# Side-chain changes in a nanobody against CysO-cysteine peptidase

The starting design was a 115-residue nanobody modelled against CysO-cysteine peptidase from Chloroflexota. It sat side-on, with its framework against a target helix and its CDRs reaching an adjacent loop. All structures and binding effects described here were predicted by computation, not measured.

Target: MGHLDPETEPLDLTVEGARRILAHVQAEWPLEACGLLGGIGRRVLAVYPTRNELASPVRYRVHPEDLIRVIQELERQGWELVGIYHSHPHGPPAPSATDVAEAYYPEAVYVIAAPVHGEWRLRAFRIASGAVREVPIRLVE

Starting design: QVQLQESGGGLVQAGGSLRLSCAVSGIDIRLYRYYWYRQAPGKQRELVAIIFVNGKLVYADSAKGRFTISRDNTKNTVYLQMDNLKPEDTAVYYCNAKRYKLNYWGQGTQVTVSS

Predicted starting complex, target first:
Amino acid sequence: MGHLDPETEPLDLTVEGARRILAHVQAEWPLEACGLLGGIGRRVLAVYPTRNELASPVRYRVHPEDLIRVIQELERQGWELVGIYHSHPHGPPAPSATDVAEAYYPEAVYVIAAPVHGEWRLRAFRIASGAVREVPIRLVE
Amino acid sequence: QVQLQESGGGLVQAGGSLRLSCAVSGIDIRLYRYYWYRQAPGKQRELVAIIFVNGKLVYADSAKGRFTISRDNTKNTVYLQMDNLKPEDTAVYYCNAKRYKLNYWGQGTQVTVSS
């Protein structure tokens, strides 16, 4: 307990959840895909694909209608916004300066899907007060 | 003690305007996201508008173009300016502040729009 840093505690993501994220980001290629991750604490219980309002290969913005809908759904379920994902179709597999500046939810884990050596990979980060810390993803069944 | 106190509701004719206020005390207003929700009788509570820490604004379709959320840090107050009001805007309006696991609600203020 005392040796775990809350900022770097793993994000628990099911194999099915990861598959849904990757399917969505591949379907939107070459545009950036984005979506929301609902659940409790660091445990993802649902993946909510959303529209990218910008329809851009280099920027994302969760469509306001989708953001409102998902936030209301989370409230009804008693869940939290655990994370936010988006893709970098052409890399890099890390947050851009824009991603850092626009991280409106400091308590959320930001998940980036990007190709690394020809294969899509997910990486997770906490972004708060301009600082970026990588968070391990723990795939669970 | 954290308090969110809504005011500014009341009876207004359709087409009119109201400005709701949410007085914030017991927390640093600058560190929280603020939400306005509303709940009409017999309906589920719905999210109307969000203001993020950095000032980004998000509106539900029902509010877009008619309502404006804002924050005045010097007065420790969050506002919802409501213009061109319609009878379907009749509801109790609630202010909500969120940061990490902290989640504070006001008691609500009634808005009634007559035709």
């Amino acid at each position: 307990m005392g040796h775990l840093d809350p900022e770097t505690e793993p994000l628990d993501l099911t194999v099915e959840g990861a598959r849904r994220i990757l399917a969505h980001v591949q379907a939107e290629w070459p545009l950036e895909a984005c979506g929301l991750l609902g659940g409790i604490g660091r445990r993802v219980l649902a993946v909510y694909p959303t529209r990218n309002e910008l329809a851009s290969p280099v920027r994302y913005r969760v469509h306001p209608e989708d953001l409102i809908r998902v936030i209301q759904e989370l409230e009804r379920q008693g869940w939290e916004l655990v994370g936010i994902y988006h893709s970098h179709p052409h890399g890099p597999p890390a947050p851009s300066a824009t991603d850092v500046a626009e991280a409106y939810y400091p308590e959320a884990v930001y998940v980036i899907a990007a190709p690394v050596h020809g294969e899509w990979r997910l990486r997770a980060f906490r972004i708060a007060s301009g600082a970026v810390r990588e968070v391990p993803i723990r795939l669970v069944e | 003690q954290v308090q969110l106190q809504e005011s500014g509701g009341g009876l207004v004719q359709a087409g009119g305007s109201l400005r709701l206020s949410c007085a914030v005390s017991g927390i640093d207003i600058r560190l929280y996201r603020y939400y306005w929700y509303r709940q009409a009788p017999g309906k589920q509570r719905e999210l109307v508008a969000i203001i993020f820490v950095n000032g980004k604004l998000v509106y539900a379709d029902s509010a877009k173009g008619r309502f404006t959320i804002s924050r005045d840090n010097t007065k420790n107050t969050v506002y919802l300016q409501m213009d061109n009001l319609k009878p379907e805007d009749t509801a109790v309006y609630y202010c909500n502040a969120k940061r990490y696991k902290l989640n504070y609600w006001g008691q609500g203020t009634q808005v009634t729009v007559s035709s």

Numbering runs sequentially along each chain and follows no antibody scheme. Binder Leu47, Ile50 and Val58 covered a hydrophobic patch on the helix, formed by target Leu67, Ile68 and Ile71, while binder Arg45 made a salt bridge with target Glu75. Binder Phe52, Asn54 and Lys56 gathered around target Tyr104 in the loop. Further along, binder Arg33 met target Tyr105 and Glu107, and binder Tyr100 also lay against that glutamate.

Each variant was made from the working design, meaning the best one so far, and compared with it.

## Phe52→Glu + Tyr59→Arg + Tyr100→Phe

Binder Phe52 had rested on target Tyr104 and Tyr105, Tyr59 had grazed target Ile68, and Tyr100 had lain against target Glu107. For binding the target, these changes gave a variant predicted to be inferior to the starting design.

Glu52 hydrogen-bonded to target Tyr105, Arg59 remained peripheral, and Phe100 met target Pro106 and Glu107. New polar contacts elsewhere may not have repaid the lost aromatic packing at position 52, although no change was isolated.

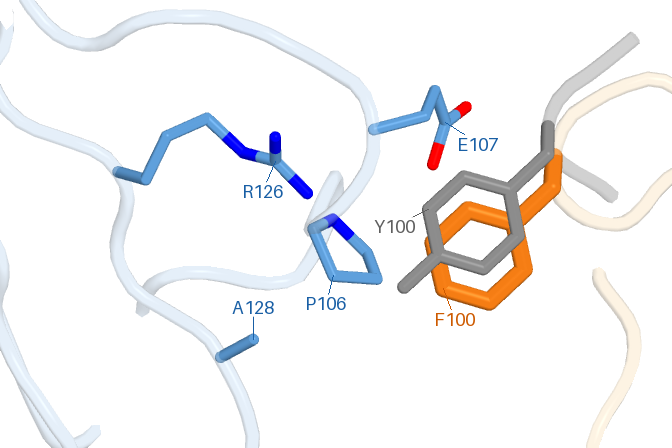
Tyr100→Phe beside target Pro106, Glu107 and Arg126, with the old side chain gray, the new one orange and target residues blue. Dashes in these pictures mark polar contacts in a single prediction; the text goes by what most predictions agree on, which may be fewer bonds.

## Ile50→Tyr + Phe52→Thr + Tyr100→Asn

Binder Ile50 had contacted target Ile68, while Phe52 and Tyr100 had lined the target loop. The computed verdict on this variant was strongly detrimental.

The binder could no longer be placed reliably. Added bulk by the helix and the removal of two rings from the loop were both plausible causes.

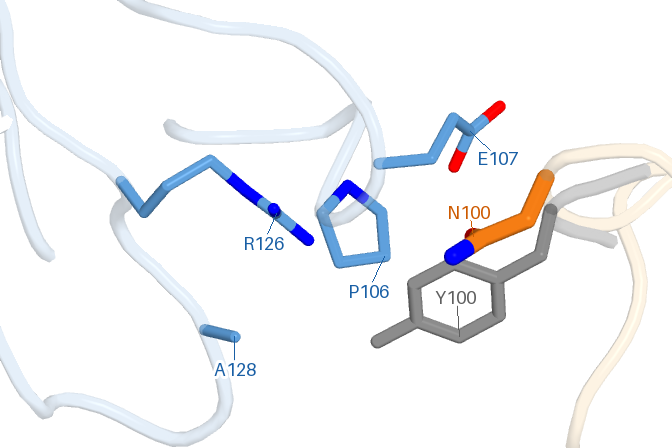
Tyr100→Asn, overlaid on the earlier pose, near target Pro106, Glu107 and Arg126.

## Arg99→Lys

Binder Arg99, in CDR3, had made no consistent contact with the target. With lysine there, affinity was predicted to increase, and this variant became the working design.

Lys99 only brushed target Glu107. It kept a positive charge near that acid, but so faint a contact did not explain the gain.

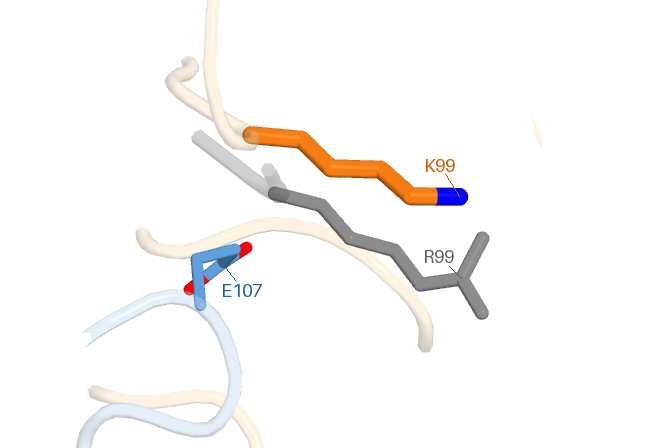
Arg99→Lys near target Glu107.

## Val58→Thr

In the working design, binder Val58 in CDR2 had nestled against target Pro64, Leu67 and Ile68. Threonine made the binder far inferior in predicted binding.

No dependable pose emerged. Threonine has nearly the shape of valine but replaces a methyl with a hydroxyl, so the likely cost was burying a polar group against a hydrophobic surface.

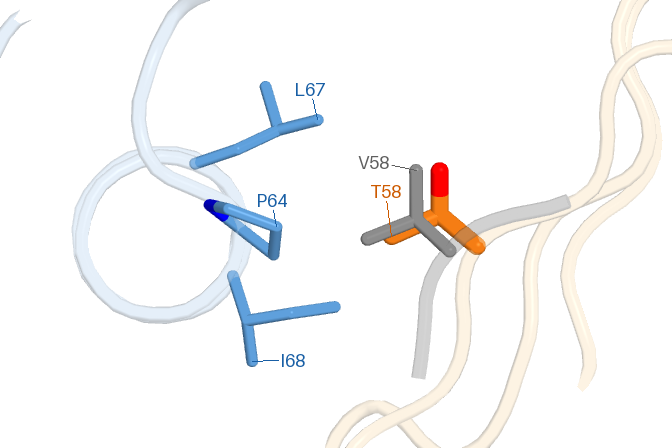
Val58→Thr against target Pro64, Leu67 and Ile68.

## Lys99→Tyr

Binder Lys99 had just reached target Glu107. The tyrosine variant was assessed, and the predicted effect was detrimental.

Tyr99 found no lasting partner. Binder Tyr100 gained contact with target Pro106, while binder Ile50 came away from target Ile68. Losing the charge may have mattered, though charge alone could not explain why lysine had also beaten arginine.

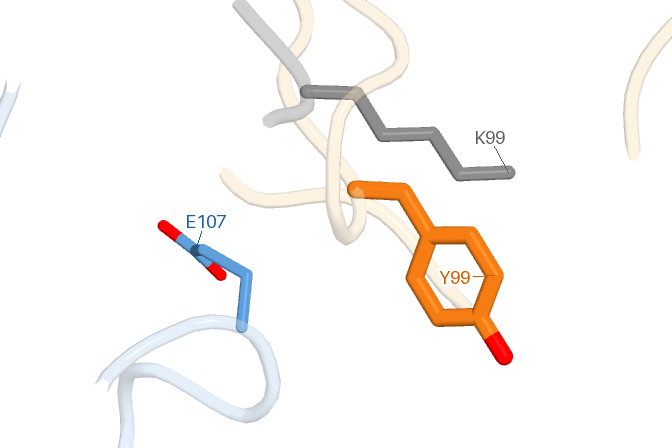
Lys99→Tyr near target Glu107.

## Asn54→Glu

Binder Asn54, in CDR2, had leaned on target Tyr104. With glutamate in its place, affinity was expected to fall sharply.

Glu54 still leaned on the same ring, so the contacts did not account for the drop. Possibly a carboxylate was too costly to shield from water without a positive partner.

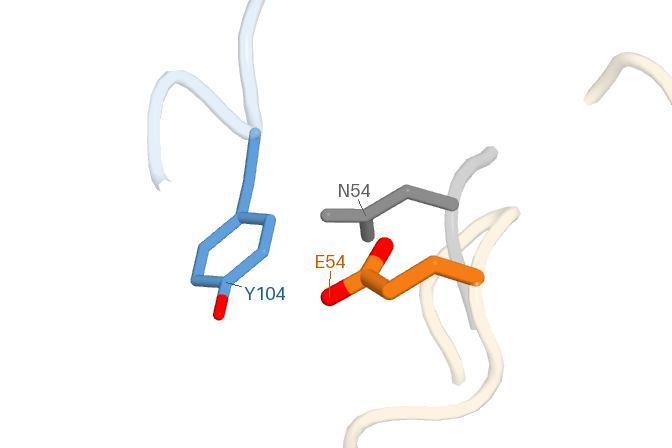
Asn54→Glu beside target Tyr104.

## Phe52→Tyr + Lys56→Tyr + Leu102→Asp

Binder Phe52 had covered target Tyr104 and Tyr105, Lys56 had touched target Tyr104, and Leu102 in CDR3 had lacked a regular contact. Together the changes made a binder predicted to be superior to the working design, and all three were carried forward.

Tyr52 kept its packing and added a hydrogen bond to target Tyr105. Tyr56 spanned target Arg61 and Tyr104, while Asp102 stayed clear of the interface. At target Glu75, a hydrogen bond from binder Tyr37 replaced the salt bridge from binder Arg45. The broad ring at position 56 may have helped, but the credit could not be divided.

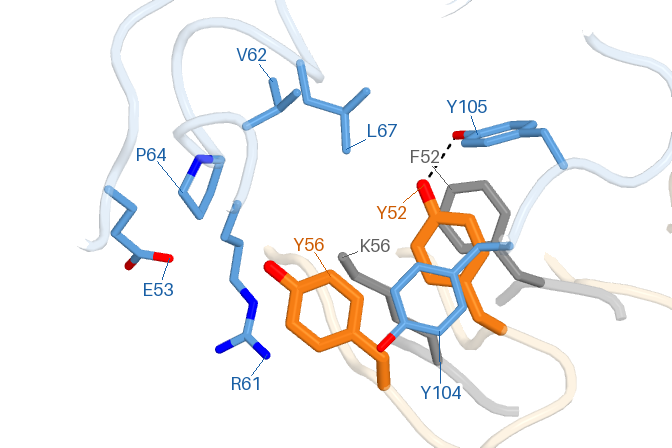
Phe52→Tyr + Lys56→Tyr among target Arg61, Leu67, Tyr104 and Tyr105.

## Ile50→Val

By this point binder Ile50 had only light contact with target Ile68 and Ile71. The computed verdict on shortening it to valine was severely detrimental.

The variant had no reliable placement, which such light contacts did not explain. Since tyrosine here had also been part of a poor variant, the particular shape of isoleucine may have supported the surrounding hydrophobic side chains.

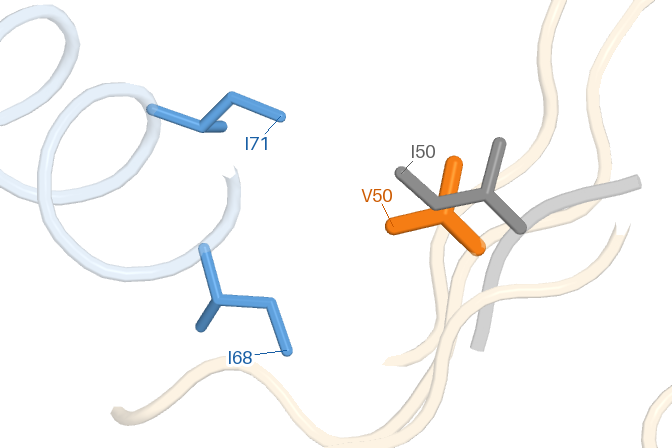
Ile50→Val beside target Ile68 and Ile71.

## Asn54→Asp + Val58→His + Tyr100→Gln

Binder Asn54 had touched target Tyr104 and hydrogen-bonded to the backbone of target Ala101. Val58 had sat on the helix patch, and Tyr100 on target Pro106 and Glu107. With all three replaced, predicted affinity decreased greatly.

The pose was too uncertain to read contacts from. An acid at 54 and a polar group at 58 echoed earlier unfavorable single changes, so either could have contributed.

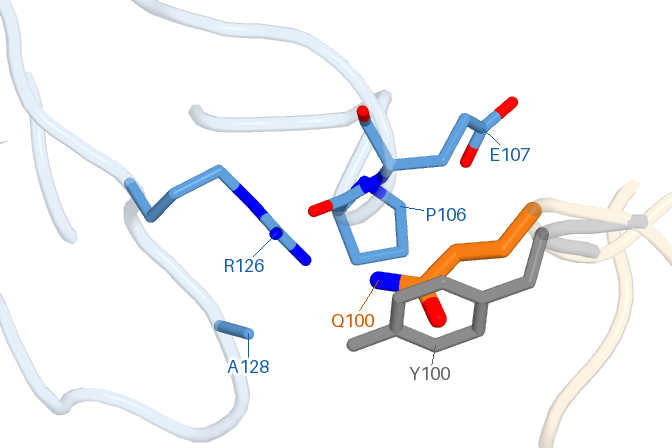
Tyr100→Gln, overlaid on the earlier pose, near target Pro106, Glu107 and Arg126.

## Arg33→Thr + Tyr56→Asn + Tyr100→Trp

Binder Arg33, in CDR1, had lain along target Tyr105 and formed a salt bridge with target Glu107. Tyr56 had contacted target Arg61 and Tyr104, and Tyr100 target Pro106 and Glu107. In modelled binding, this variant was far inferior to the working design.

Thr33 scarcely reached the target tyrosines, Asn56 retained only target Tyr104, and Trp100 met target Pro6 and Glu107. The missing salt bridge and the smaller side chain at 56 were likely contributors, though their effects were not separated.

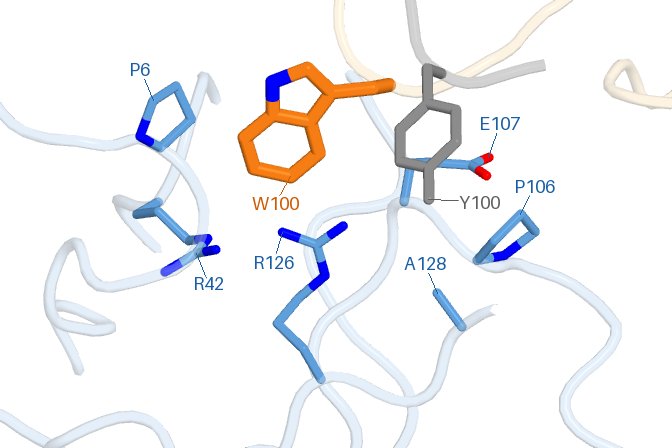
Tyr100→Trp among target Pro6, Pro106, Glu107 and Arg126.

## Val58→Leu + Tyr59→Gly + Tyr100→Lys

Binder Val58 had fitted against target Pro64, Leu67 and Ile68, with Tyr59 at the edge of that patch and Tyr100 on the target loop. The prediction judged this combination highly detrimental.

No trustworthy arrangement of the complex was found. Leucine may have been too bulky, glycine may have loosened the strand, or lysine may have been a poor substitute for the ring.

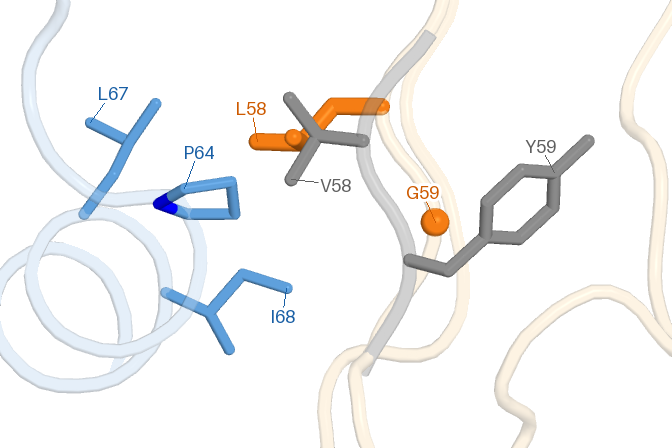
Val58→Leu + Tyr59→Gly beside target Pro64, Leu67 and Ile68.

## Tyr56→Leu

Binder Tyr56 had lain against target Arg61 and Tyr104. On changing it to leucine, affinity was predicted to drop steeply.

Leu56 touched only target Tyr104, and the return of the salt bridge from binder Arg45 to target Glu75 did not compensate. Hydrophobicity alone was apparently insufficient here. Leucine lacks both the flat ring of tyrosine and the reach of the original lysine.

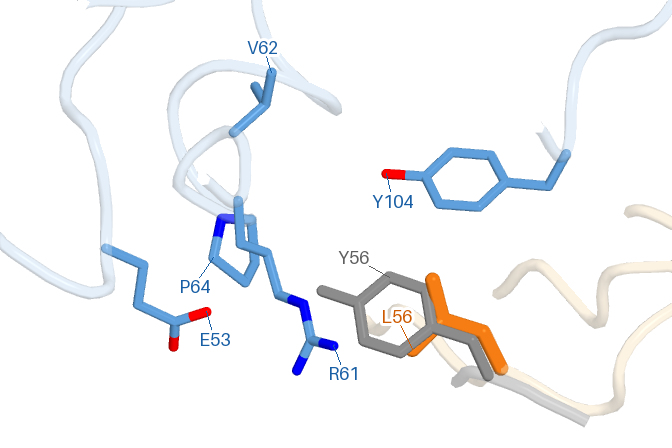
Tyr56→Leu near target Arg61, Pro64 and Tyr104.

## Lys101→Tyr

Binder Lys101, in CDR3, had no stable partner on the target. Tyrosine there left the binder much inferior to the working design in predicted binding.

Tyr101 contacted target His3 and Gly41, both outside the usual site. This suggested that the exposed ring encouraged a different, less favorable placement.

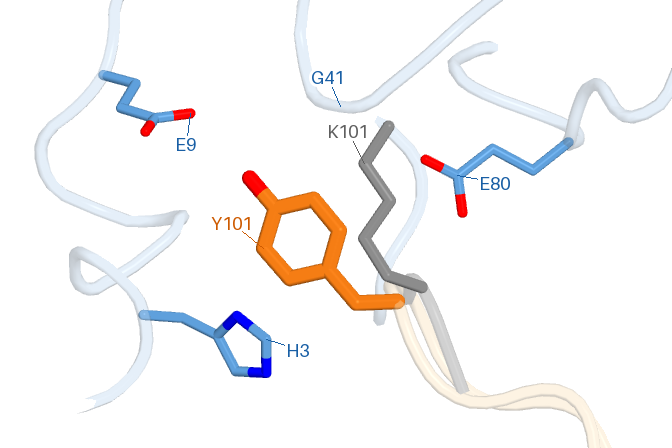
Lys101→Tyr near target His3 and Gly41, with the old binder overlaid on the new pose.

## Tyr52→Phe

Binder Tyr52 had covered target Tyr104 and Tyr105 and hydrogen-bonded to the latter. The computed verdict on restoring phenylalanine was beneficial, and this variant became the working design.

Phe52 kept both tyrosines and also reached target Leu67. Binder Arg33 now hydrogen-bonded to target Tyr105, binder Gln44 met target Arg76, and binder Arg45 again paired with target Glu75 in place of binder Tyr37. Contacts with target Arg61 and Pro106 were lost, so neither seemed essential. Without its hydroxyl, the ring probably settled better between helix and loop.

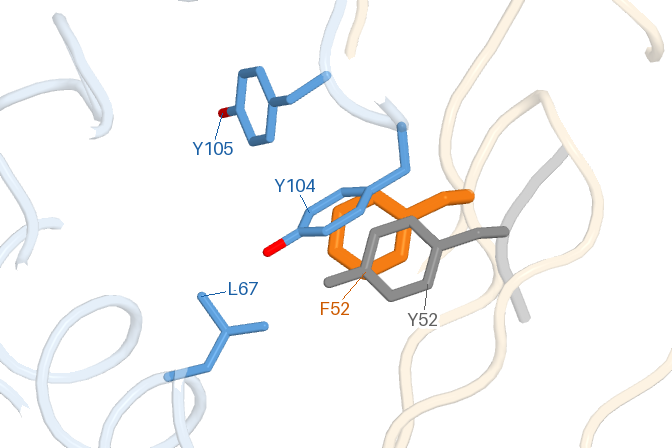
Tyr52→Phe among target Leu67, Tyr104 and Tyr105.

## Leu31→Ala

Binder Leu31, in CDR1, had made no persistent target contact. With alanine there, affinity was expected to stay about the same, and the change was not kept.

Ala31 likewise stayed off the target, which probably explained the tolerance. A backbone hydrogen bond between binder Arg45 and target Arg76 disappeared without evident cost.

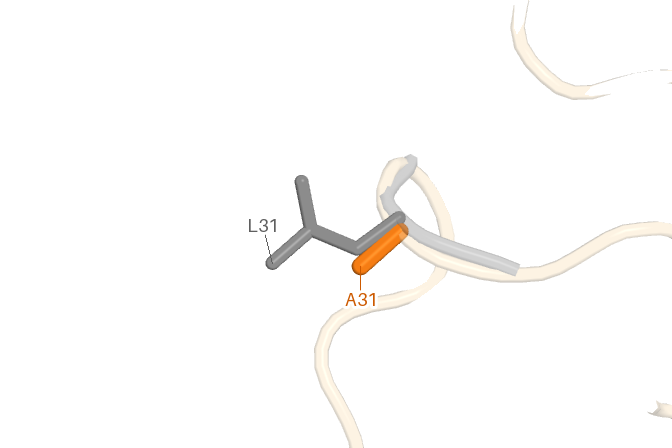
Leu31→Ala, with no target residue near enough to draw.

## Lys56→Tyr + Arg99→Lys + Leu102→Asp: the final design

The best design overall was the Tyr52→Phe variant, which differed from the start by these three changes and was predicted to bind far better. Its interface was modelled with confidence. Leu102→Asp was never tested alone, so its contribution remained unknown.

Final design: QVQLQESGGGLVQAGGSLRLSCAVSGIDIRLYRYYWYRQAPGKQRELVAIIFVNGYLVYADSAKGRFTISRDNTKNTVYLQMDNLKPEDTAVYYCNAKKYKDNYWGQGTQVTVSS

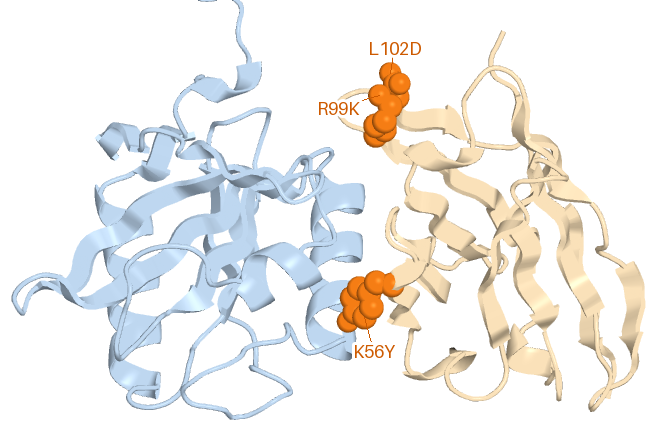
The final complex, with the target pale blue, the binder pale orange and side chains that differ from the start as orange spheres.

## What the target wanted from a binder

On the target helix, the predictions favored closely fitting aliphatic side chains: binder Leu47, Ile50 and Val58, flanked by Arg45 pairing with target Glu75. Around target Tyr104 and Tyr105, they favored a plain phenyl ring at binder position 52, a neutral amide at 54 and tyrosine at 56.

Binder Arg33 and Tyr100 held target Glu107, with Tyr100 also hydrogen-bonding to target Arg126, although neither binder residue was varied alone. Lysine was preferred at binder positions 99 and 101 despite little direct contact.

The predictions argued against a polar group at 58, a shorter side chain at 50, an acid at 54, leucine at 56 and tyrosine at 99 or 101. At 52, they preferred nonpolar packing to an added hydrogen bond.